# Fitting a minibinder to the helix, strand and loops of a UPF0102 protein

A surface that mixes oily and charged groups poses a double problem: a binder must cover the nonpolar side chains without stranding polar ones away from water. The site on UPF0102 protein BN724_02153, from Eubacteriales, was of this kind, with leucines and tyrosines on a helix, backbone groups along a strand, and loops bearing lysines and aspartates. All structures and outcomes described here were computed, and none was tested in the laboratory.

Target sequence: MHETNKRVVGAKAEQLIRDYLSANDYEILEMNYRCKQGEVDIIAKHGKYYVFIEVKYRSSTKYGLPEEAVGIAKQRRISKAALYYLYSHNLPDTTPVRFDVAAILVDTVHYIKDAFSYVC

Starting 90-residue minibinder: MSELERRLERLARRRLSRIPGAEVISVEIRPIPDPFPGDISVIIVKVRTDDGLSGTLFLFLKPSEAREPEDKIVEIAEKKLRKFVKAFAQ

The two are predicted to dock like this:
């Protein structure tokens, strides 16, 4: 496997996610957001929600339950990044938040709204 | 659950009852860990809406606000919740 092939796969997956979010009325605000305490793959606006999206790549399941669970440690890192984003942008008082998962299976997006709740 | 958290939960249920279908699931108040500036606390209100989606509200308290007596903290939270209800109705 060549290094350029990894980048092409990454670019294709990113476009697939962008197309999915655009088709479902999500407004992407940030990609690959990082702070000292955590990170989140995508920050978007959807309706009245600020949505924090974790992208997972699935290798084997083509059909099944919404089981693309994010481990508790990762949930905590995403939750911390969300708090920092909201605090630094002065958005917390009137904007509800949601945590979603976008599971990429081959060429399709299996999207899970409200996949987990804030974790301290 | 602390007595303050119970008071905040009753407040949230009362104020958010004006949003049709919204149901308060839980309310917590926690200090925010490093590296946030100062000793900031957050009131975390988890809600469910009519469409079955869950959402979370974060009501931030500045260090000076977090050090106030419980009655004042409840008052601050009430102002923030009233602002949210008004904005959500738009």

Each round altered the working design, meaning the best so far, and was judged against it. Substitutions always refer to the binder.

## The third strand and third helix

Round 1 introduced T56V/F58W and ranked far lower. In the binder's third strand, T56 had formed a backbone hydrogen bond with target V97, while F58 lay against target L83, L86, V97 and Y118. The variant could not be placed reliably. Tryptophan may have been too bulky, although the loss of threonine's hydroxyl could also have mattered.

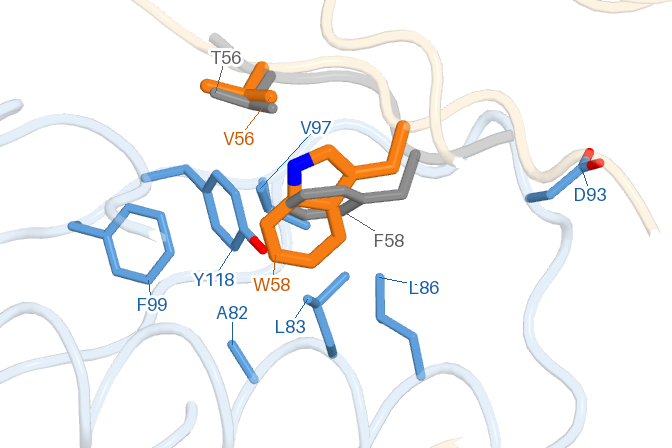
T56V/F58W near target L83, L86, V97 and Y118, with old side chains gray, new ones orange and target residues blue. Each close-up shows one of several predicted models, with close polar atoms joined by dashes; the text goes by what most predictions agree on, which may be fewer bonds.

In round 2, F84L was predicted to diminish binding. On the binder's third helix, phenylalanine had spanned target T94 and P96, whereas leucine reached only T94. Binder F88 also lost its backbone hydrogen bond to target K48. Proline stacks well against aromatic rings, which plausibly explained the cost.

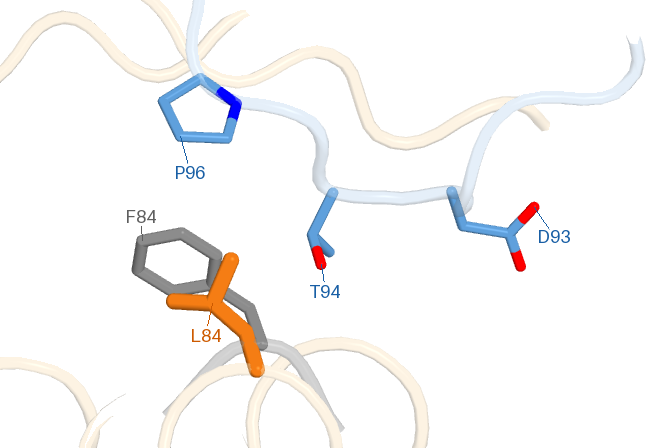
F84L beside target T94 and P96.

F58L/A87V, in round 3, left the ranking essentially unchanged. Leucine kept target L83 and V97, gave up L86 and Y118, and added a backbone hydrogen bond with T95. On the helix, binder V87 made a backbone hydrogen bond to target K48, which alanine had only grazed. Gains may have offset losses.

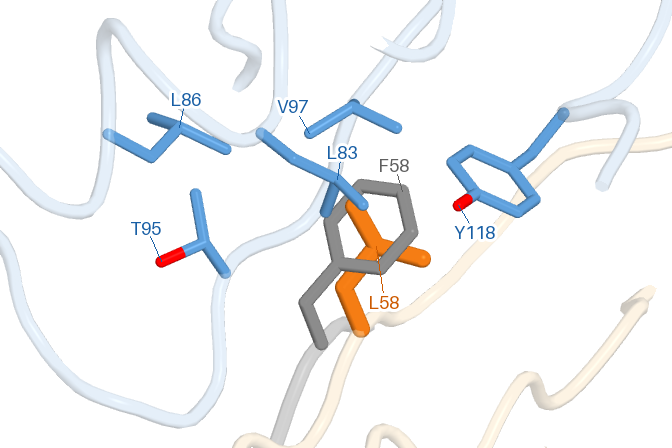
F58L among target L83, L86, V97 and Y118.

Round 4 combined P37D/L57F/F84Q and was likewise neutral. Binder loop position 37 lost its faint contact with target Y87, and glutamine at 84 touched only target T94. Target P96 nevertheless stayed covered, by binder F57 in place of leucine and newly by F88, which perhaps compensated.

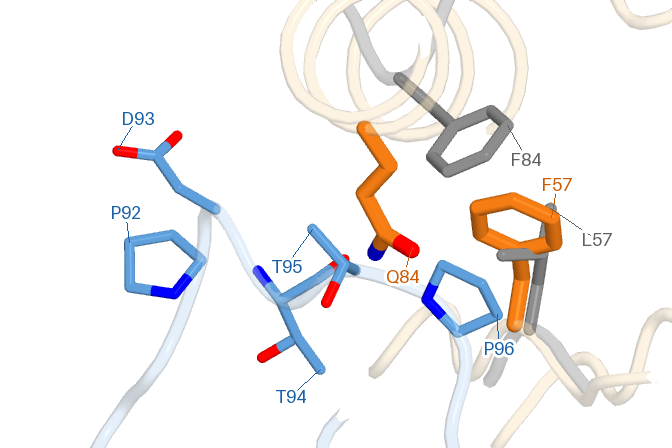
F84Q and L57F near target T94, T95 and P96.

The calculation strongly disfavored G55E/K83E/F84L in round 5. No dependable binding arrangement emerged. Binder G55 had just brushed target V97, and binder K83 had no lasting contact. Since F84L alone had cost less, the glutamates probably added to the damage, possibly by putting charge against nonpolar surface at position 55.

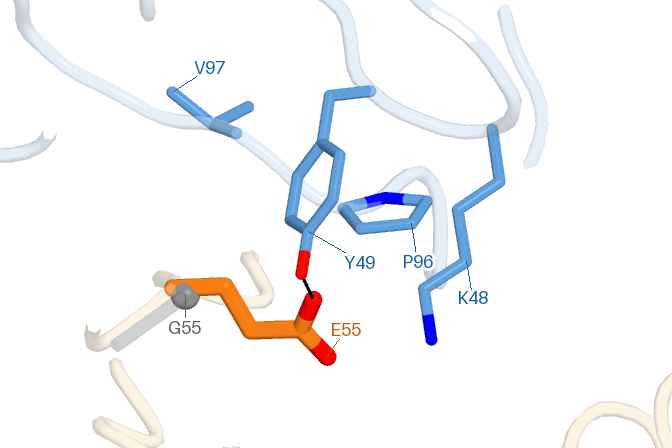
G55E near target Y49, P96 and V97.

## The second strand and the loop before it

T49A, tried in round 6, ranked higher and became the working design. Neither threonine nor alanine at this second-strand position touched the target consistently, so the contacts offered no explanation.

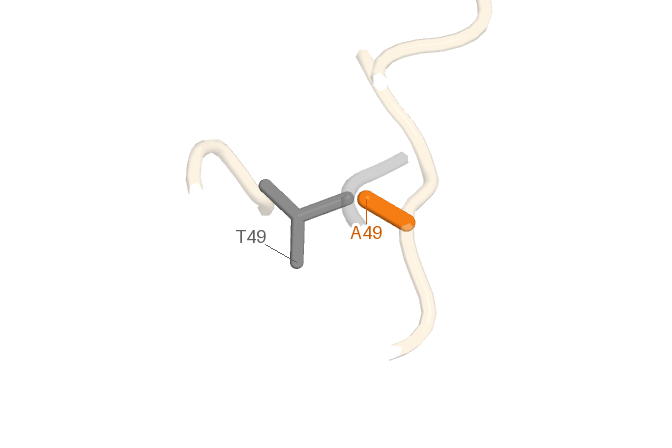
T49A, with the old binder laid onto the new pose and no target residue near enough to draw.

Round 7 brought I44F/L57I, which was predicted to destabilize the complex. Binder F44 met target Y118, as isoleucine had. However, L57 had rested along target T94, T95 and P96, and its replacement only skimmed P96. Isoleucine branches closer to the backbone and may have reached less well. Binder D34 and K46 also lost their contacts with target Q37 and S117, respectively.

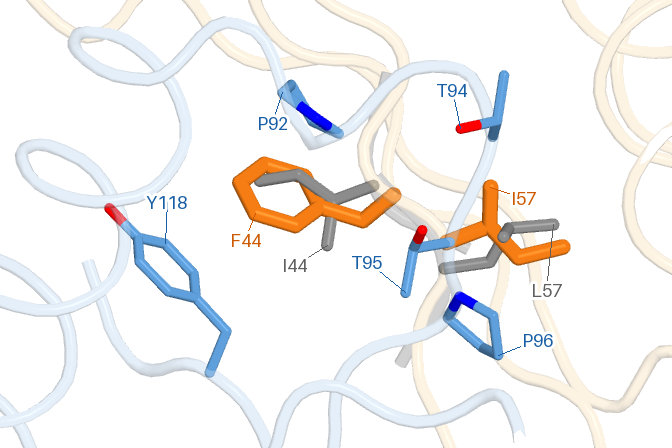
L57I and I44F with target T94, T95, P96 and Y118.

In round 8, R30Y/F36Y ranked worse. Arginine on the binder's first strand had leaned on target C120, which tyrosine scarcely reached. Binder Y36 kept phenylalanine's contacts with target Y84 and Y87. Either the weakened C120 contact or a partly buried hydroxyl might have been responsible.

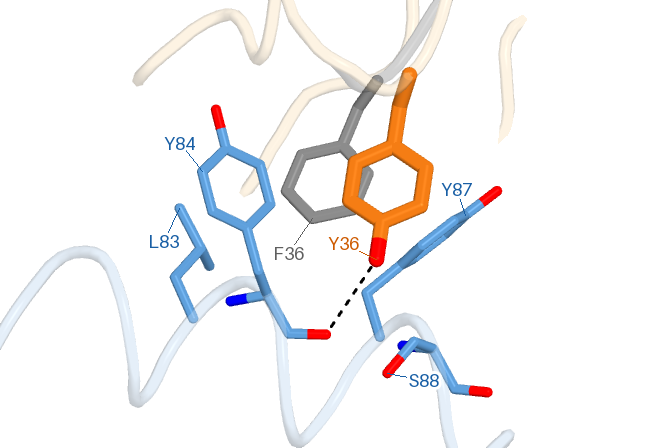
F36Y beside target Y84 and Y87.

The single substitution I32Y was disfavored by the calculation in round 9. Isoleucine in this loop had no persistent partner, whereas tyrosine reached target L83, and binder P37 now lay against target Y87. These added contacts did not account for the decline.

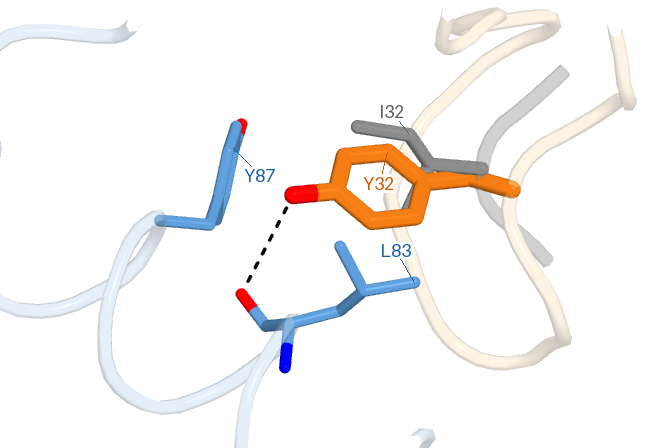
I32Y near target L83 and Y87.

Round 10 tested R30E/I32Y/A87Y, which was predicted to boost binding and was carried forward. Binder Y32 now lay against target K80 and L83 and hydrogen-bonded to target K80 and Y118, while E30 kept the contact with target C120. Binder Y87 added packing against target K48 to alanine's backbone hydrogen bond, and F88 gained target Y49 and P96.

Replacing arginine with glutamate near a target lysine may have helped the tyrosine settle, but the separate contributions were not resolved. The contrast with round 9 showed that a substitution's worth could depend on its companions.

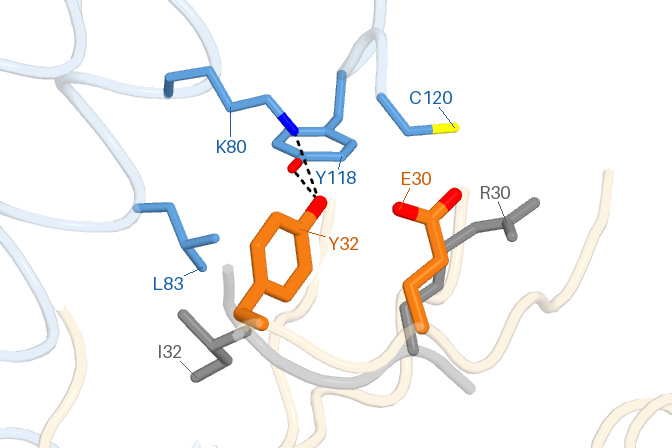
I32Y and R30E with target K80, L83, Y118 and C120.

Y32E/K83R made no appreciable difference in round 11. Binder E32 lost all of the tyrosine's contacts, and position 83 still had none. Binder E30, however, formed a salt bridge with target K80 and a hydrogen bond to Y118, apparently taking over the polar role.

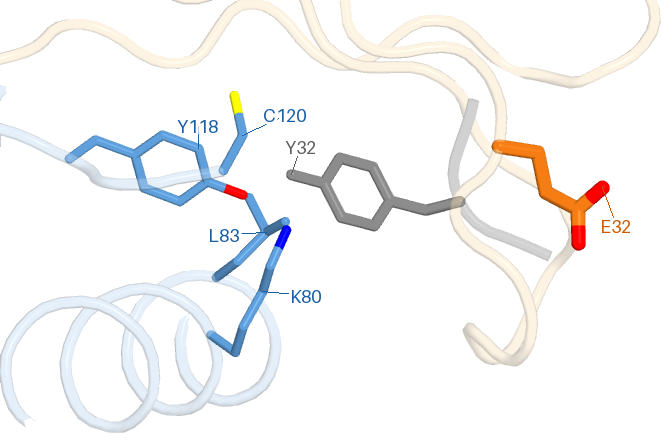
Y32E near target K80, L83 and Y118.

## The strand edge and its flanking contacts

In round 12, G55N ranked much worse. Glycine had only grazed target V97 and D114. Asparagine pressed against target Y49, while binder L57 lost target P96. A polar amide may have been poorly satisfied beside that aromatic ring, consistent with the result for the glutamate variant in round 5.

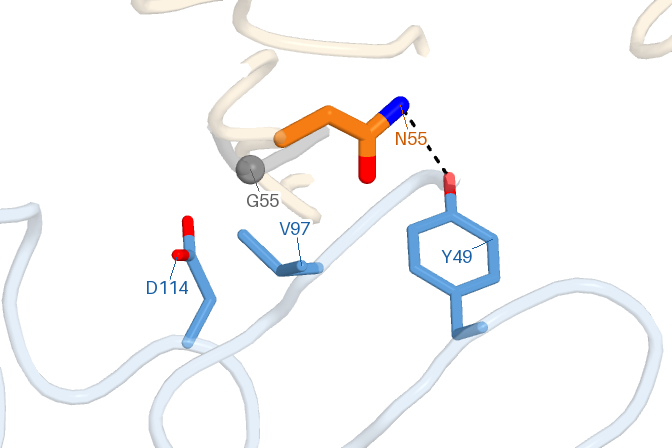
G55N near target Y49, V97 and D114.

F58L/K80H, in round 13, was predicted to diminish binding. Binder L58 kept target V97 and Y118 but lost L83 and L86, and binder F88 left target P96. Binder H80 met target D93, where lysine had only brushed T94. New hydrogen bonds, including one between L58 and the backbone of target T95, apparently did not repay the lost nonpolar packing.

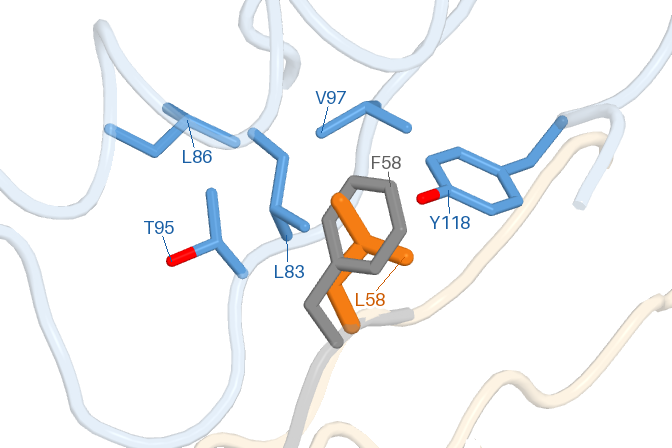
F58L with target L83, L86, T95, V97 and Y118.

Round 14 introduced Y32E/I44H/F84Q and ranked far lower. Binder E30 again took over the polar partners of Y32, and H44 still touched target Y118. Binder Q84 hydrogen-bonded to target T94 but left P96, while binder K46 and S54 lost hydrogen bonds to target Y118 and Y49, respectively. Both Y32E and F84Q had appeared in neutral rounds, so suspicion fell on the more polar histidine or on the combination.

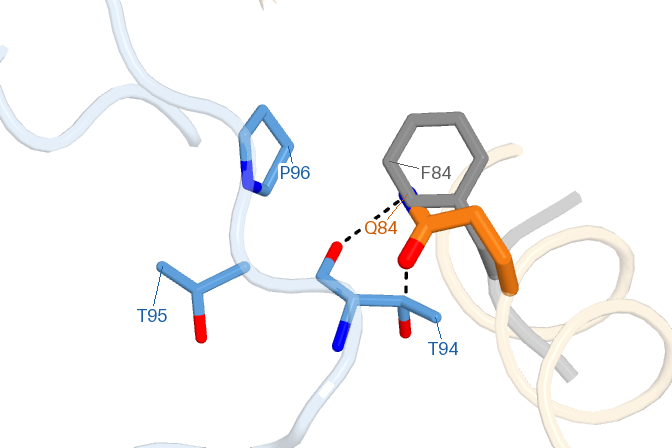
F84Q beside target T94, T95 and P96.

R48K/G52V/F88Y was strongly disfavored in round 15. Shortening binder R48 to lysine removed a salt bridge with target D114, and position 52 still only grazed target Y49. Binder Y88 kept the backbone hydrogen bond to target K48 but lost phenylalanine's packing on K48, Y49 and P96. Uncovering that patch and breaking the salt bridge could both have contributed.

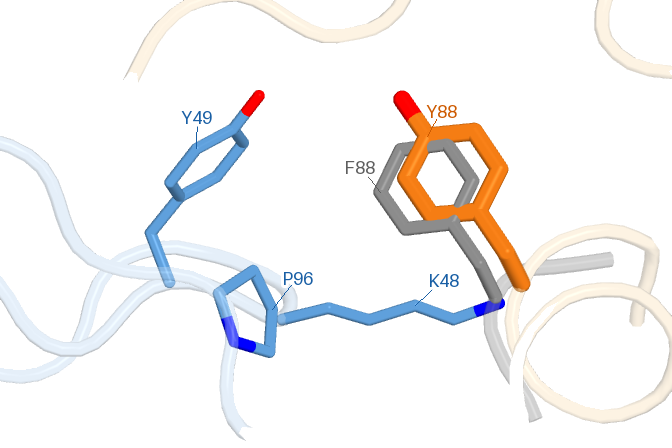
F88Y near target K48, Y49 and P96.

Round 16, L53V/F84N, ranked lower. Binder position 53 shifted from target Y49 to R98, and binder Y87 lost target K48. The small, polar N84 engaged target D93 and T94 but, like leucine and glutamine before it, missed P96. Reduced nonpolar coverage was again a plausible cause.

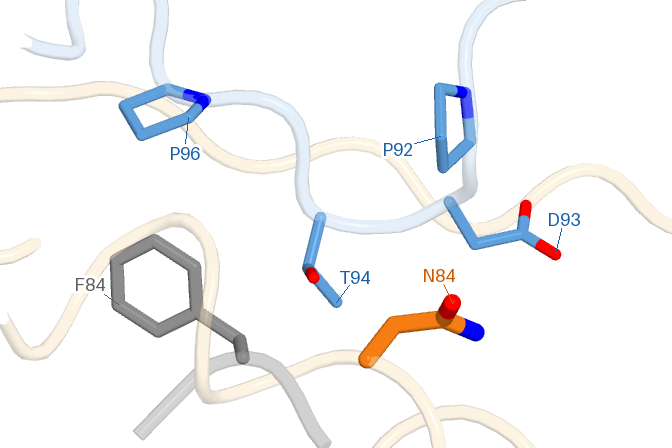
F84N beside target D93, T94 and P96.

In round 17, G55F/F88M was predicted to stabilize the complex greatly and became the working design. Where glycine had offered no side chain, F55 lay against target Y49 and P96. Binder M88 gave up F88's packing but retained the backbone hydrogen bond to target K48. Binder L53 gained target K113 and D114, and S54 moved its backbone hydrogen bond from target Y49 to D114.

In effect, the ring covering Y49 and P96 had moved from the binder's helix to its strand. The earlier trouble at position 55 therefore seemed to reflect polarity more than size, although methionine may have helped by making room.

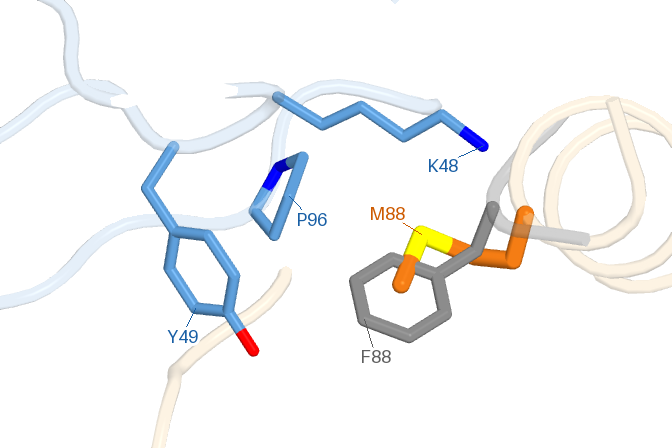
F88M near target K48, Y49 and P96.

K46Q, in round 18, ranked about the same and was not retained. Lysine on the binder's second strand had lain against target S117 and Y118 and hydrogen-bonded to the Y118 backbone. Glutamine hardly touched either, suggesting that these contacts contributed little.

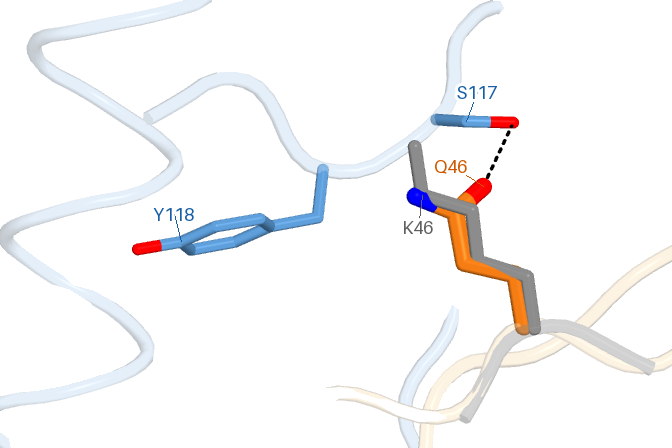
K46Q beside target S117 and Y118.

## What the site asked of a binder

The best design came from round 17 and carried R30E/I32Y/T49A/G55F/A87Y/F88M. It ranked far above the start, with a confidently predicted interface.

Final sequence: MSELERRLERLARRRLSRIPGAEVISVEIEPYPDPFPGDISVIIVKVRADDGLSFTLFLFLKPSEAREPEDKIVEIAEKKLRKFVKYMAQ

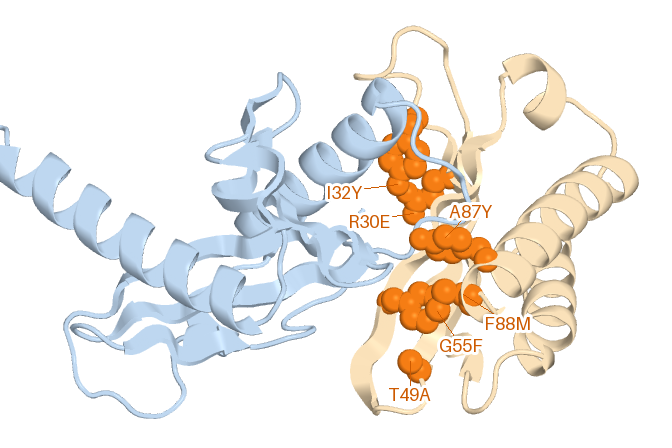
The final complex, with the target pale blue, the binder pale orange and side chains differing from the start as orange spheres.

The predictions favored a binder strand paired through T56 with the backbone of target V97 and flanked by nonpolar side chains. Binder F58 covered target L83, L86, V97 and Y118, supported by F36 and F60 on the target helix and I44 on Y118. Around target P96 they favored leucine at binder position 57 and phenylalanine at 84 and 55, the latter also covering target Y49 and tested only alongside M88.

At the rim, the predictions favored binder E30, Y32 and Y87 as a set, with polar groups available to target K80 and Y118 and backbone hydrogen bonding to target K48. The side chain of binder K46 appeared dispensable.

The clearest thing to avoid was asparagine at binder position 55, and glutamate there was also suspect. Smaller residues at 84 or 58 never ranked higher, and tryptophan at 58, histidine at 44 and loss of R48 each appeared only in strongly disfavored combinations. Overall, the predictions favored keeping the target's nonpolar patches covered over exchanging that coverage for additional hydrogen bonds.